# Substitutions in a minibinder designed against Csm2

The target was the CRISPR system Cms protein Csm2 from Fervidobacterium.

Target sequence: MVSSFVQGNAGAGTNVAAEFEKVKELIANLQEDYNTLHEKARNIASNIQINSTKLRKFYNHVKKIEVSGLEEADVEKILKRELNKFLAVLLYDVGREERNQEQLKKLAEGMKKVVDVVKQKNGVEIKKAYNLFTDFFEALVAYHRYYEAINNSKSR

Starting minibinder: SLEEELMIVQITIEILINLEIEVYDLMYDVFEAYEDGEITEEEYERKMAAFDKIIDIIEAMLEELEEEEKELEEEIAEQQ

Modelled complex:
């Protein structure tokens, strides 16, 4: 029955949106399937043509969010506020981008879908969802730098 | 050494990334002040334009450093 459900395959060359959709599903269901999260990070990284310093900047913005030692209600409030700031920065950078705007826009739209799911969690679940998101994002940055390095070697 | 030069460039890039993030935090404070009605649209636009120029400077420095990083990585790889 669900095997006839092949959304996102029609007309999509890179299918970055479909990769983000799977990440969104895993996080929405709090599924600790790190192998699949990393597989999707790799697939997205190989199909996004933005420089890895920009990705690292966005990851550092998320990574600096400090919630250790806080009560659950405070964690939830701070994460939701700081994730809103992160999304605002993404949108600002999309508006500034002259060369790779369509690539950056695809990243920002995918990130928004995933982050919106994290923001919908409450209590202990938001911290679990946030950790899945940061693990995925760290993998994305690492794979993107790896592919960038390989491409530099080939262009020689 | 080329490795020491590369490390200095990479550290400088990290410093500038973190500086840019601090500027984003300041820009968000201005946005919140505007949304709360604490500043006029004219003042908001003026402040955001000033921050945008600061971001332009940081991004230009990052672009130059990223080019230098790639050149150093290529030179080091050629020594292999």
């Amino acid at each position: 029955m669900v095997s006839s459900f092949v959304q996102g395959n029609a007309g999509a060359g890179t299918n970055v949106a479909a990769e983000f959709e799977k990440v969104k599903e895993l996080i929405a269901n709090l599924q600790e399937d790190y192998n699949t999260l990393h597989e999707k990070a790799r697939n997205i990284a190989s199909n996004i043509q933005i420089n890895s310093t920009k990705l690292r900047k966005f990851y550092n913005h998320v990574k600096k969010i400090e919630v250790s030692g806080l009560e659950e209600a405070d964690v939830e409030k701070i994460l939701k506020r700081e994730l809103n700031k992160f999304l605002a920065v993404l949108l600002y950078d999309v508006g500034r981008e002259e060369r790779n705007q369509e690539q950056l826009k695809k990243l920002a739209e995918g990130m928004k879908k995933v982050v919106d799911v994290v923001k919908q969690k409450n209590g202990v679940e938001i911290k679990k969802a946030y950790n899945l998101f940061t693990d995925f994002f760290e993998a994305l940055v690492a794979y993107h730098r790896y592919y960038e390095a390989i491409n530099n070697s080939k262009s020689r | 050494s080329l490795e020491e030069e590369l490390m200095i460039v990479q550290i400088t890039i990290e410093i500038l990334i973190n500086l840019e993030i601090e500027v984003y935090d300041l820009m968000y404070d201005v946005f919140e002040a505007y949304e709360d009605g604490e500043i006029t649209e004219e003042e908001y636009e003026r402040k955001m334009a000033a921050f945008d120029k600061i971001i332009d400077i940081i991004e230009a420095m990052l672009e130059e450093l990223e080019e230098e990083e790639k050149e150093l990585e290529e030179e080091i790889a050629e020594q292999q």

All structures and binding outcomes described here were predicted by computer, not measured.

## 1. E14L, N18H and I55M

Binder E14 formed a salt bridge with target R56 and a hydrogen bond with N60, while N18 grazed N60 and I55 rested against R96. Together, E14L, N18H and I55M were predicted to diminish binding. Neither L14 nor H18 kept a steady contact, and M55 lay against target Y92 instead. Losing the polar bonds of E14 may have contributed.

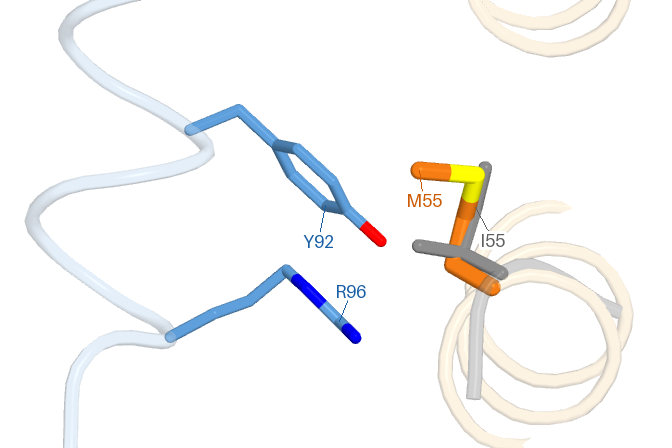
I55M near target Y92 and R96, with the old side chain gray, the new one orange and target residues blue. Throughout, dashed lines are the polar contacts of just the one model drawn; some don't hold up in repeat predictions, and the text doesn't count them.

## 2. I17D and N18Y

Binder I17 lay against target T53 and K57, and N18 brushed N60. The calculation strongly disfavored I17D with N18Y. The mutant could not be placed reliably, so its contacts were unknown. Aspartate may have removed useful nonpolar surface, or tyrosine may have been too bulky.

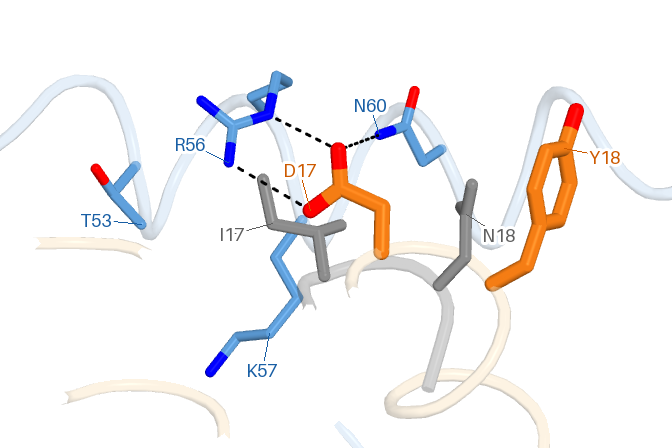
I17D and N18Y with target T53, R56, K57 and N60.

## 3. Y24D and E63D

Binder Y24 hydrogen-bonded to target K57 and D93 and leaned on K57, V89 and Y92, whereas E63 had no steady partner. Y24D with E63D was predicted to boost binding, and this mutant became the parent sequence. D24 formed a salt bridge with target K57, hydrogen-bonded to H61 and touched V89; D63 only skimmed N51. A compact acid plausibly suited the lysine and histidine, although its effect was not isolated.

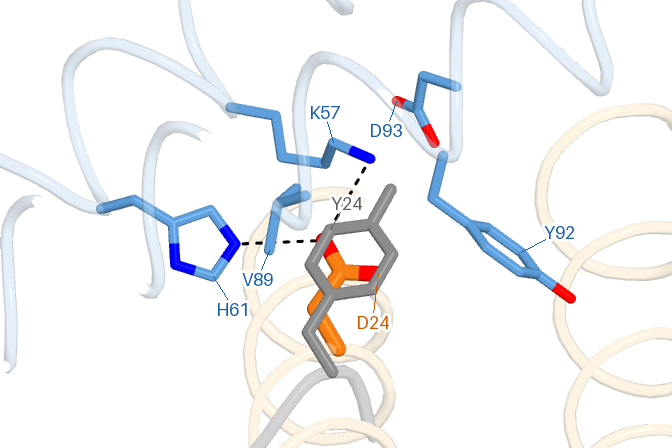
Y24D among target K57, H61, V89, Y92 and D93.

## 4. D24K and Y28D

Binder D24 paired with target K57 and H61, and Y28 covered K85 and A88. The combination of D24K and Y28D was predicted to diminish binding sharply, and no dependable arrangement emerged. A lysine facing target K57 would probably be repelled, and aspartate could not supply the broad surface of a ring.

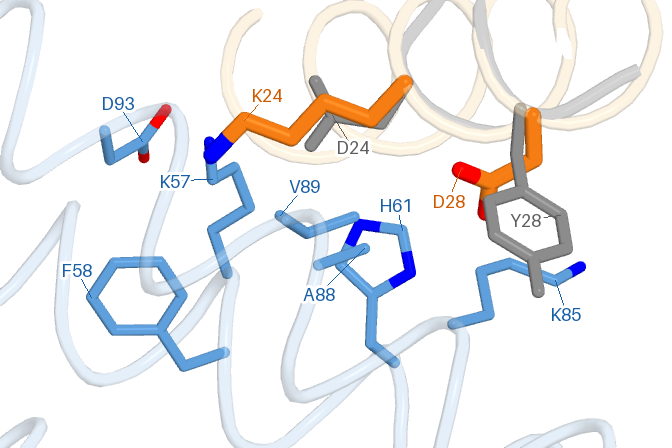
D24K and Y28D, overlaid on the parent complex, near target K57, H61, K85 and A88.

## 5. E59R

Binder E59 formed salt bridges with target K54 and R96, despite lying near the acidic D93. On its own, E59R was heavily disfavored by the calculation. The binder shifted, both bridges disappeared and R59 sat close to target K54. The charge reversal had probably turned attraction into repulsion.

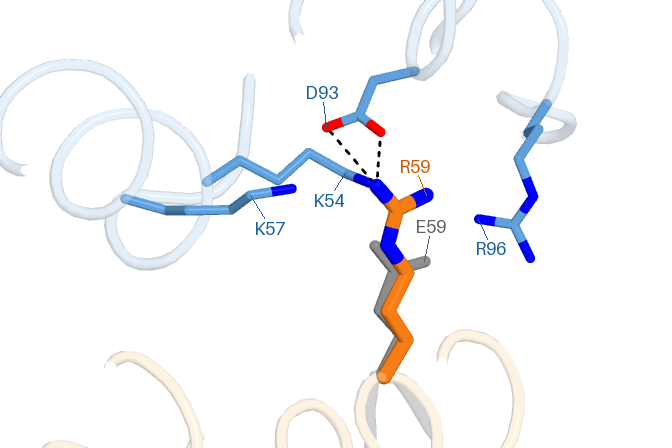
E59R with target K54, K57, D93 and R96.

## 6. D24I and Y28L

This mutant carried D24I, at the binder residue bonded to target K57 and H61, and Y28L, at the ring over K85 and A88. Predicted binding fell steeply. I24 retained only the contact with target V89, L28 had no steady partner, and binder D25 lost its bridge to K85. These aliphatic side chains apparently could not replace the polar bonds and aromatic surface.

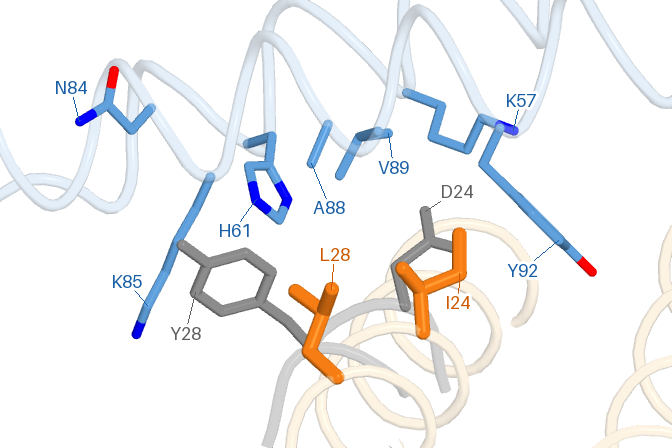
D24I and Y28L near target K57, H61, K85, A88 and V89.

## 7. E20R and E59S

Binder E20 lay along target K57 and formed a salt bridge with it, while E59 bridged K54 and R96. The calculation judged E20R with E59S far less favorable than the parent sequence and left the binder's position uncertain. Removing two acids and adding a base likely spoiled the match to this positively charged surface.

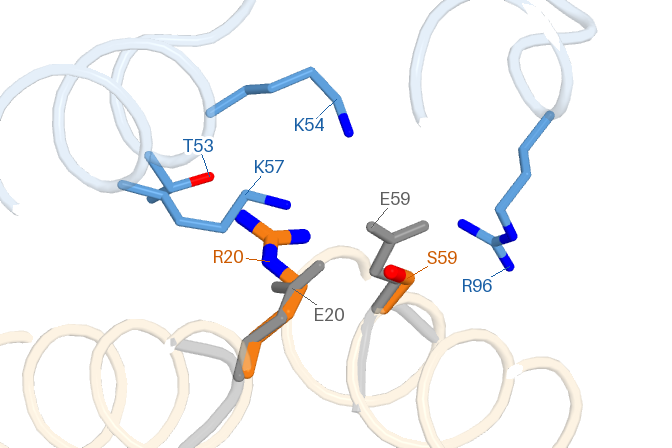
E20R and E59S, overlaid on the parent complex, with target T53, K54, K57 and R96.

## 8. I21V, E66Q and E74Q

Binder I21 nestled among target K57, N60, H61 and K64. E66 hydrogen-bonded to N51 and T53, and E74 grazed N152. The calculation favored I21V, E66Q and E74Q together, and all three entered the parent sequence.

V21 kept its contacts except for target N60, which now hydrogen-bonded to binder N18. Q66 bonded to target N51 and S52 while resting on T53, and Q74 bonded to the backbone of N152. Binder L62 also reached T53. The smaller valine and neutral amides may have allowed a closer fit, but no single substitution could be credited.

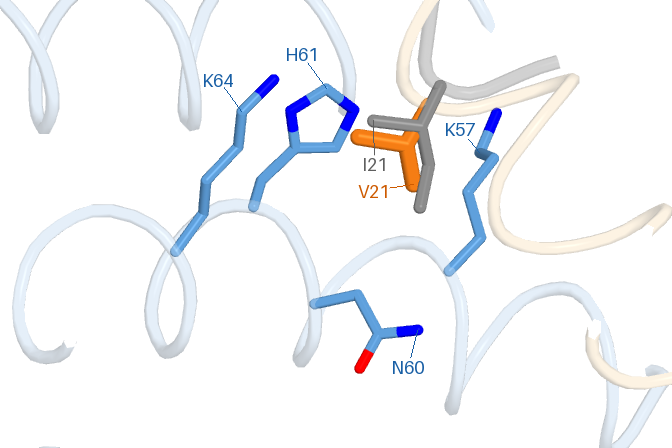
I21V among target K57, N60, H61 and K64.

## 9. E32K, E59D and E69R

Three binder glutamates formed salt bridges with the target: E32 with R81, E59 with K54 and R96, and E69 with R145. E32K, E59D and E69R were jointly predicted to diminish binding greatly, and the complex could not be modelled with certainty. The two charge reversals were likely causes, though the shorter reach of D59 may also have mattered.

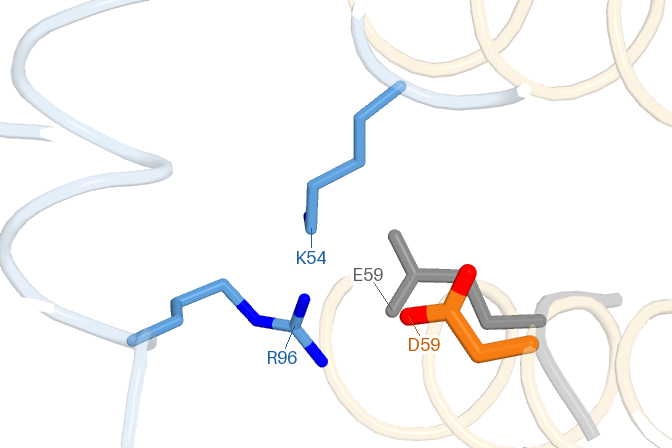
E59D, overlaid on the parent complex, with target K54 and R96.

## 10. D24Y, Y28F and Q66E

D24Y and Q66E restored starting residues, and Y28F removed a hydroxyl. In the parent sequence, D24 bonded to target K57 and H61, Y28 covered K85 and A88, and Q66 bonded to N51 and S52. This mutant was disfavored by the calculation.

Y24 lay against target K57, H61 and V89 and hydrogen-bonded to D93, but lacked the salt bridge. F28 kept the contacts of the tyrosine, and E66 bonded to T53 in place of S52. The result was consistent with a preference for D24, Q66 or both.

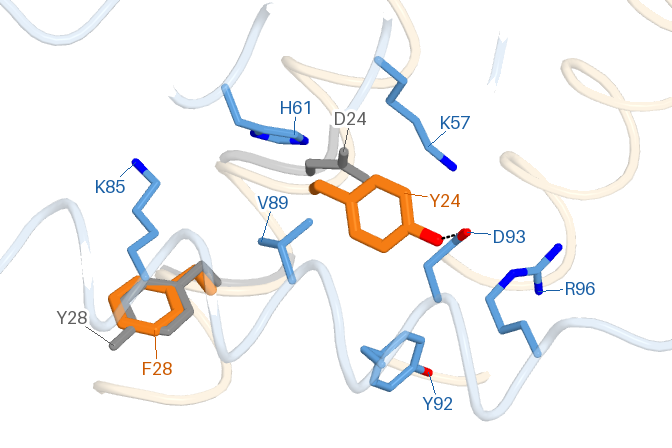
D24Y and Y28F near target K57, H61, K85, V89 and D93.

## 11. I17V and E69Q

Binder I17 sat against target T53, R56 and K57, and E69 paired with R145. Although chemically conservative, I17V with E69Q was predicted to diminish binding severely. With no trustworthy model of the complex, the loss of a methyl group could not be separated from the loss of a charge.

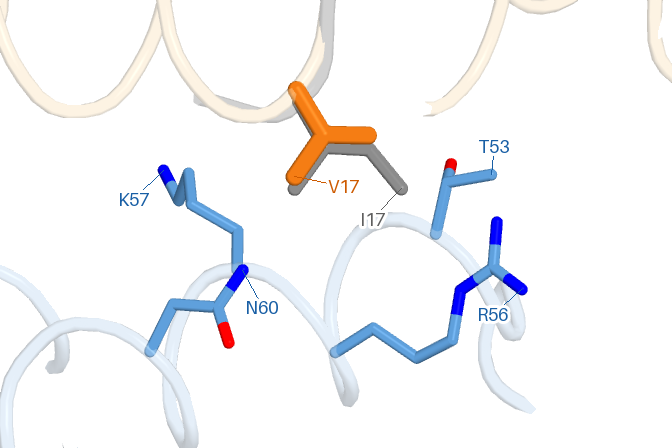
I17V, overlaid on the parent complex, with target T53, R56, K57 and N60.

## 12. E35Q

Binder E35 had no lasting contact with the target. E35Q left predicted binding essentially unchanged and was not retained. Q35 likewise found no partner, suggesting that charge mattered little at this position.

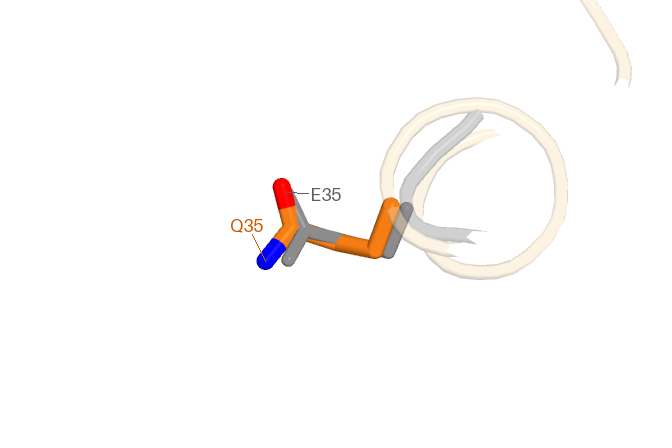
E35Q, with no target residue close enough to be drawn.

## 13. I13V and V21N

Binder I13 lightly touched target T53 and R56, while V21 fitted against K57, H61 and K64. I13V with V21N was strongly disfavored by the calculation. The binder moved, neither new residue held a steady contact, and the hydrogen bonds from N18 to target N60 and from D24 to H61 were lost. Placing a polar amide at the more enclosed position 21 seemed the likelier cause.

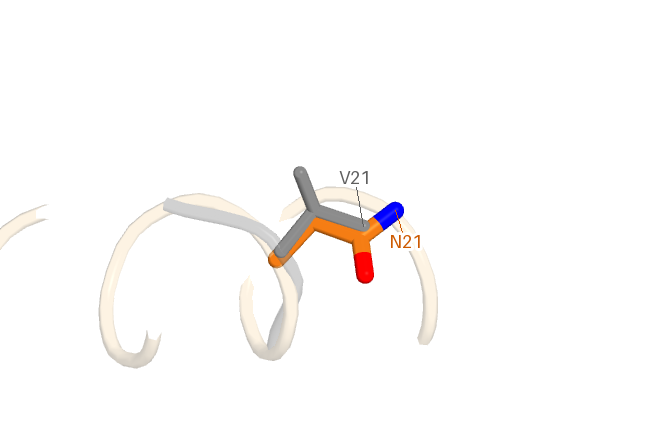
V21N, with the parent binder overlaid on the new pose and no target residue close enough to be drawn.

## 14. I13E

Binder I13 made only glancing contact with target T53 and R56. The single substitution I13E was predicted to boost binding and was carried into the parent sequence. E13 formed a salt bridge with target R56, giving that arginine a second acidic partner alongside binder E14. This apparently outweighed the loss of bonds from binder E73 to R145 and from Q74 to N152.

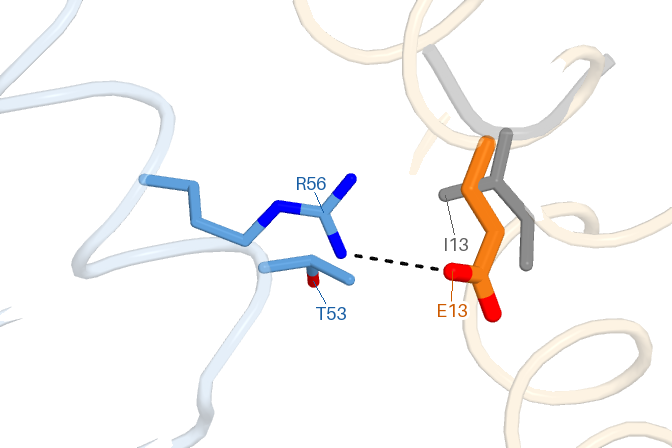
I13E beside target T53 and R56.

## 15. I55K

Binder I55 rested against target R96. I55K alone brought a large drop in predicted binding, and the mutant had no reliable placement. The lysine probably set a positive charge against the arginine where a nonpolar contact had been.

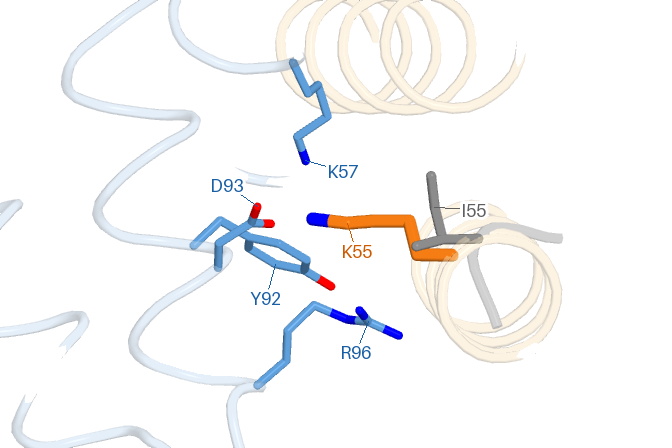
I55K, overlaid on the parent complex, with target K57, Y92, D93 and R96.

## 16. E13W and I17Y

Binder E13 bridged to target R56, and I17 contacted T53, R56 and K57. The calculation disfavored E13W with I17Y by a wide margin. W13 lay against target T53 and R56 without the salt bridge, while Y17 touched R56 and N60 but not T53 or K57. Binder D24 also lost its packing against K57, suggesting that the large rings disturbed the fit nearby.

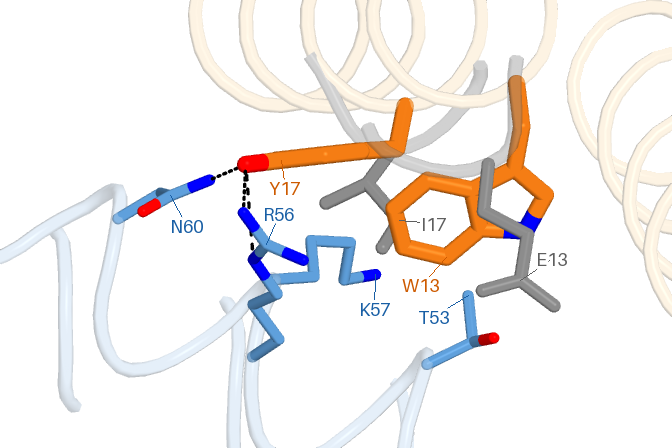
E13W and I17Y with target T53, R56, K57 and N60.

## The best design and the preferences of Csm2

The best design was mutant 14, which combined I13E, I21V, Y24D, E63D, E66Q and E74Q. Its interface was modelled with confidence, and its predicted binding far exceeded that of the starting design.

Final sequence: SLEEELMIVQITEEILINLEVEVDDLMYDVFEAYEDGEITEEEYERKMAAFDKIIDIIEAMLDELQEEEKELEQEIAEQQ

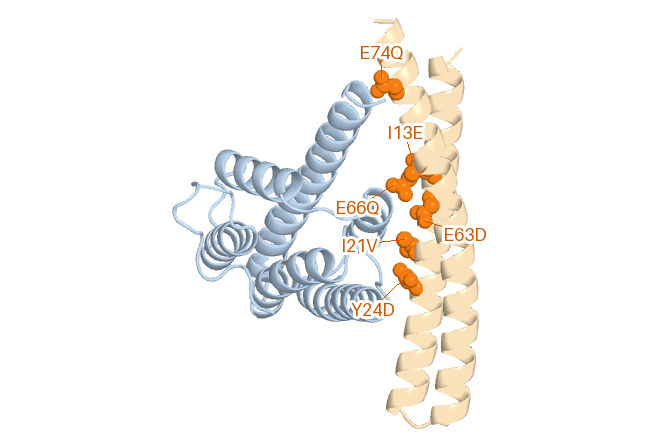
The final complex, with the target pale blue, the binder pale orange and side chains that differ from the start as orange spheres.

The predictions favored acidic binder residues facing the target's lysines and arginines: E13 and E14 at R56, E20 and D24 at K57, and E59 at K54 and R96. Single substitutions supported this most directly at positions 13 and 59. Binder E69 also paired with target R145, and the unvaried D25, D52 and D56 formed further bridges to K64, K85 and R96.

Among these charges, the favored designs kept isoleucine at binder position 17, a small branched nonpolar residue at 21, an aromatic ring at 28 over target K85 and A88, and isoleucine at 55 against R96. Glutamine at 66 offered hydrogen bonds to target N51 and S52. Apart from position 55, these preferences rested on combined substitutions and were less certain.

The calculations argued against positive charges facing the basic surface, most clearly at binder positions 55 and 59. Mutants that replaced I17, introduced asparagine at 21, or gave up both D24 and the ring at 28 were also predicted to bind much more weakly.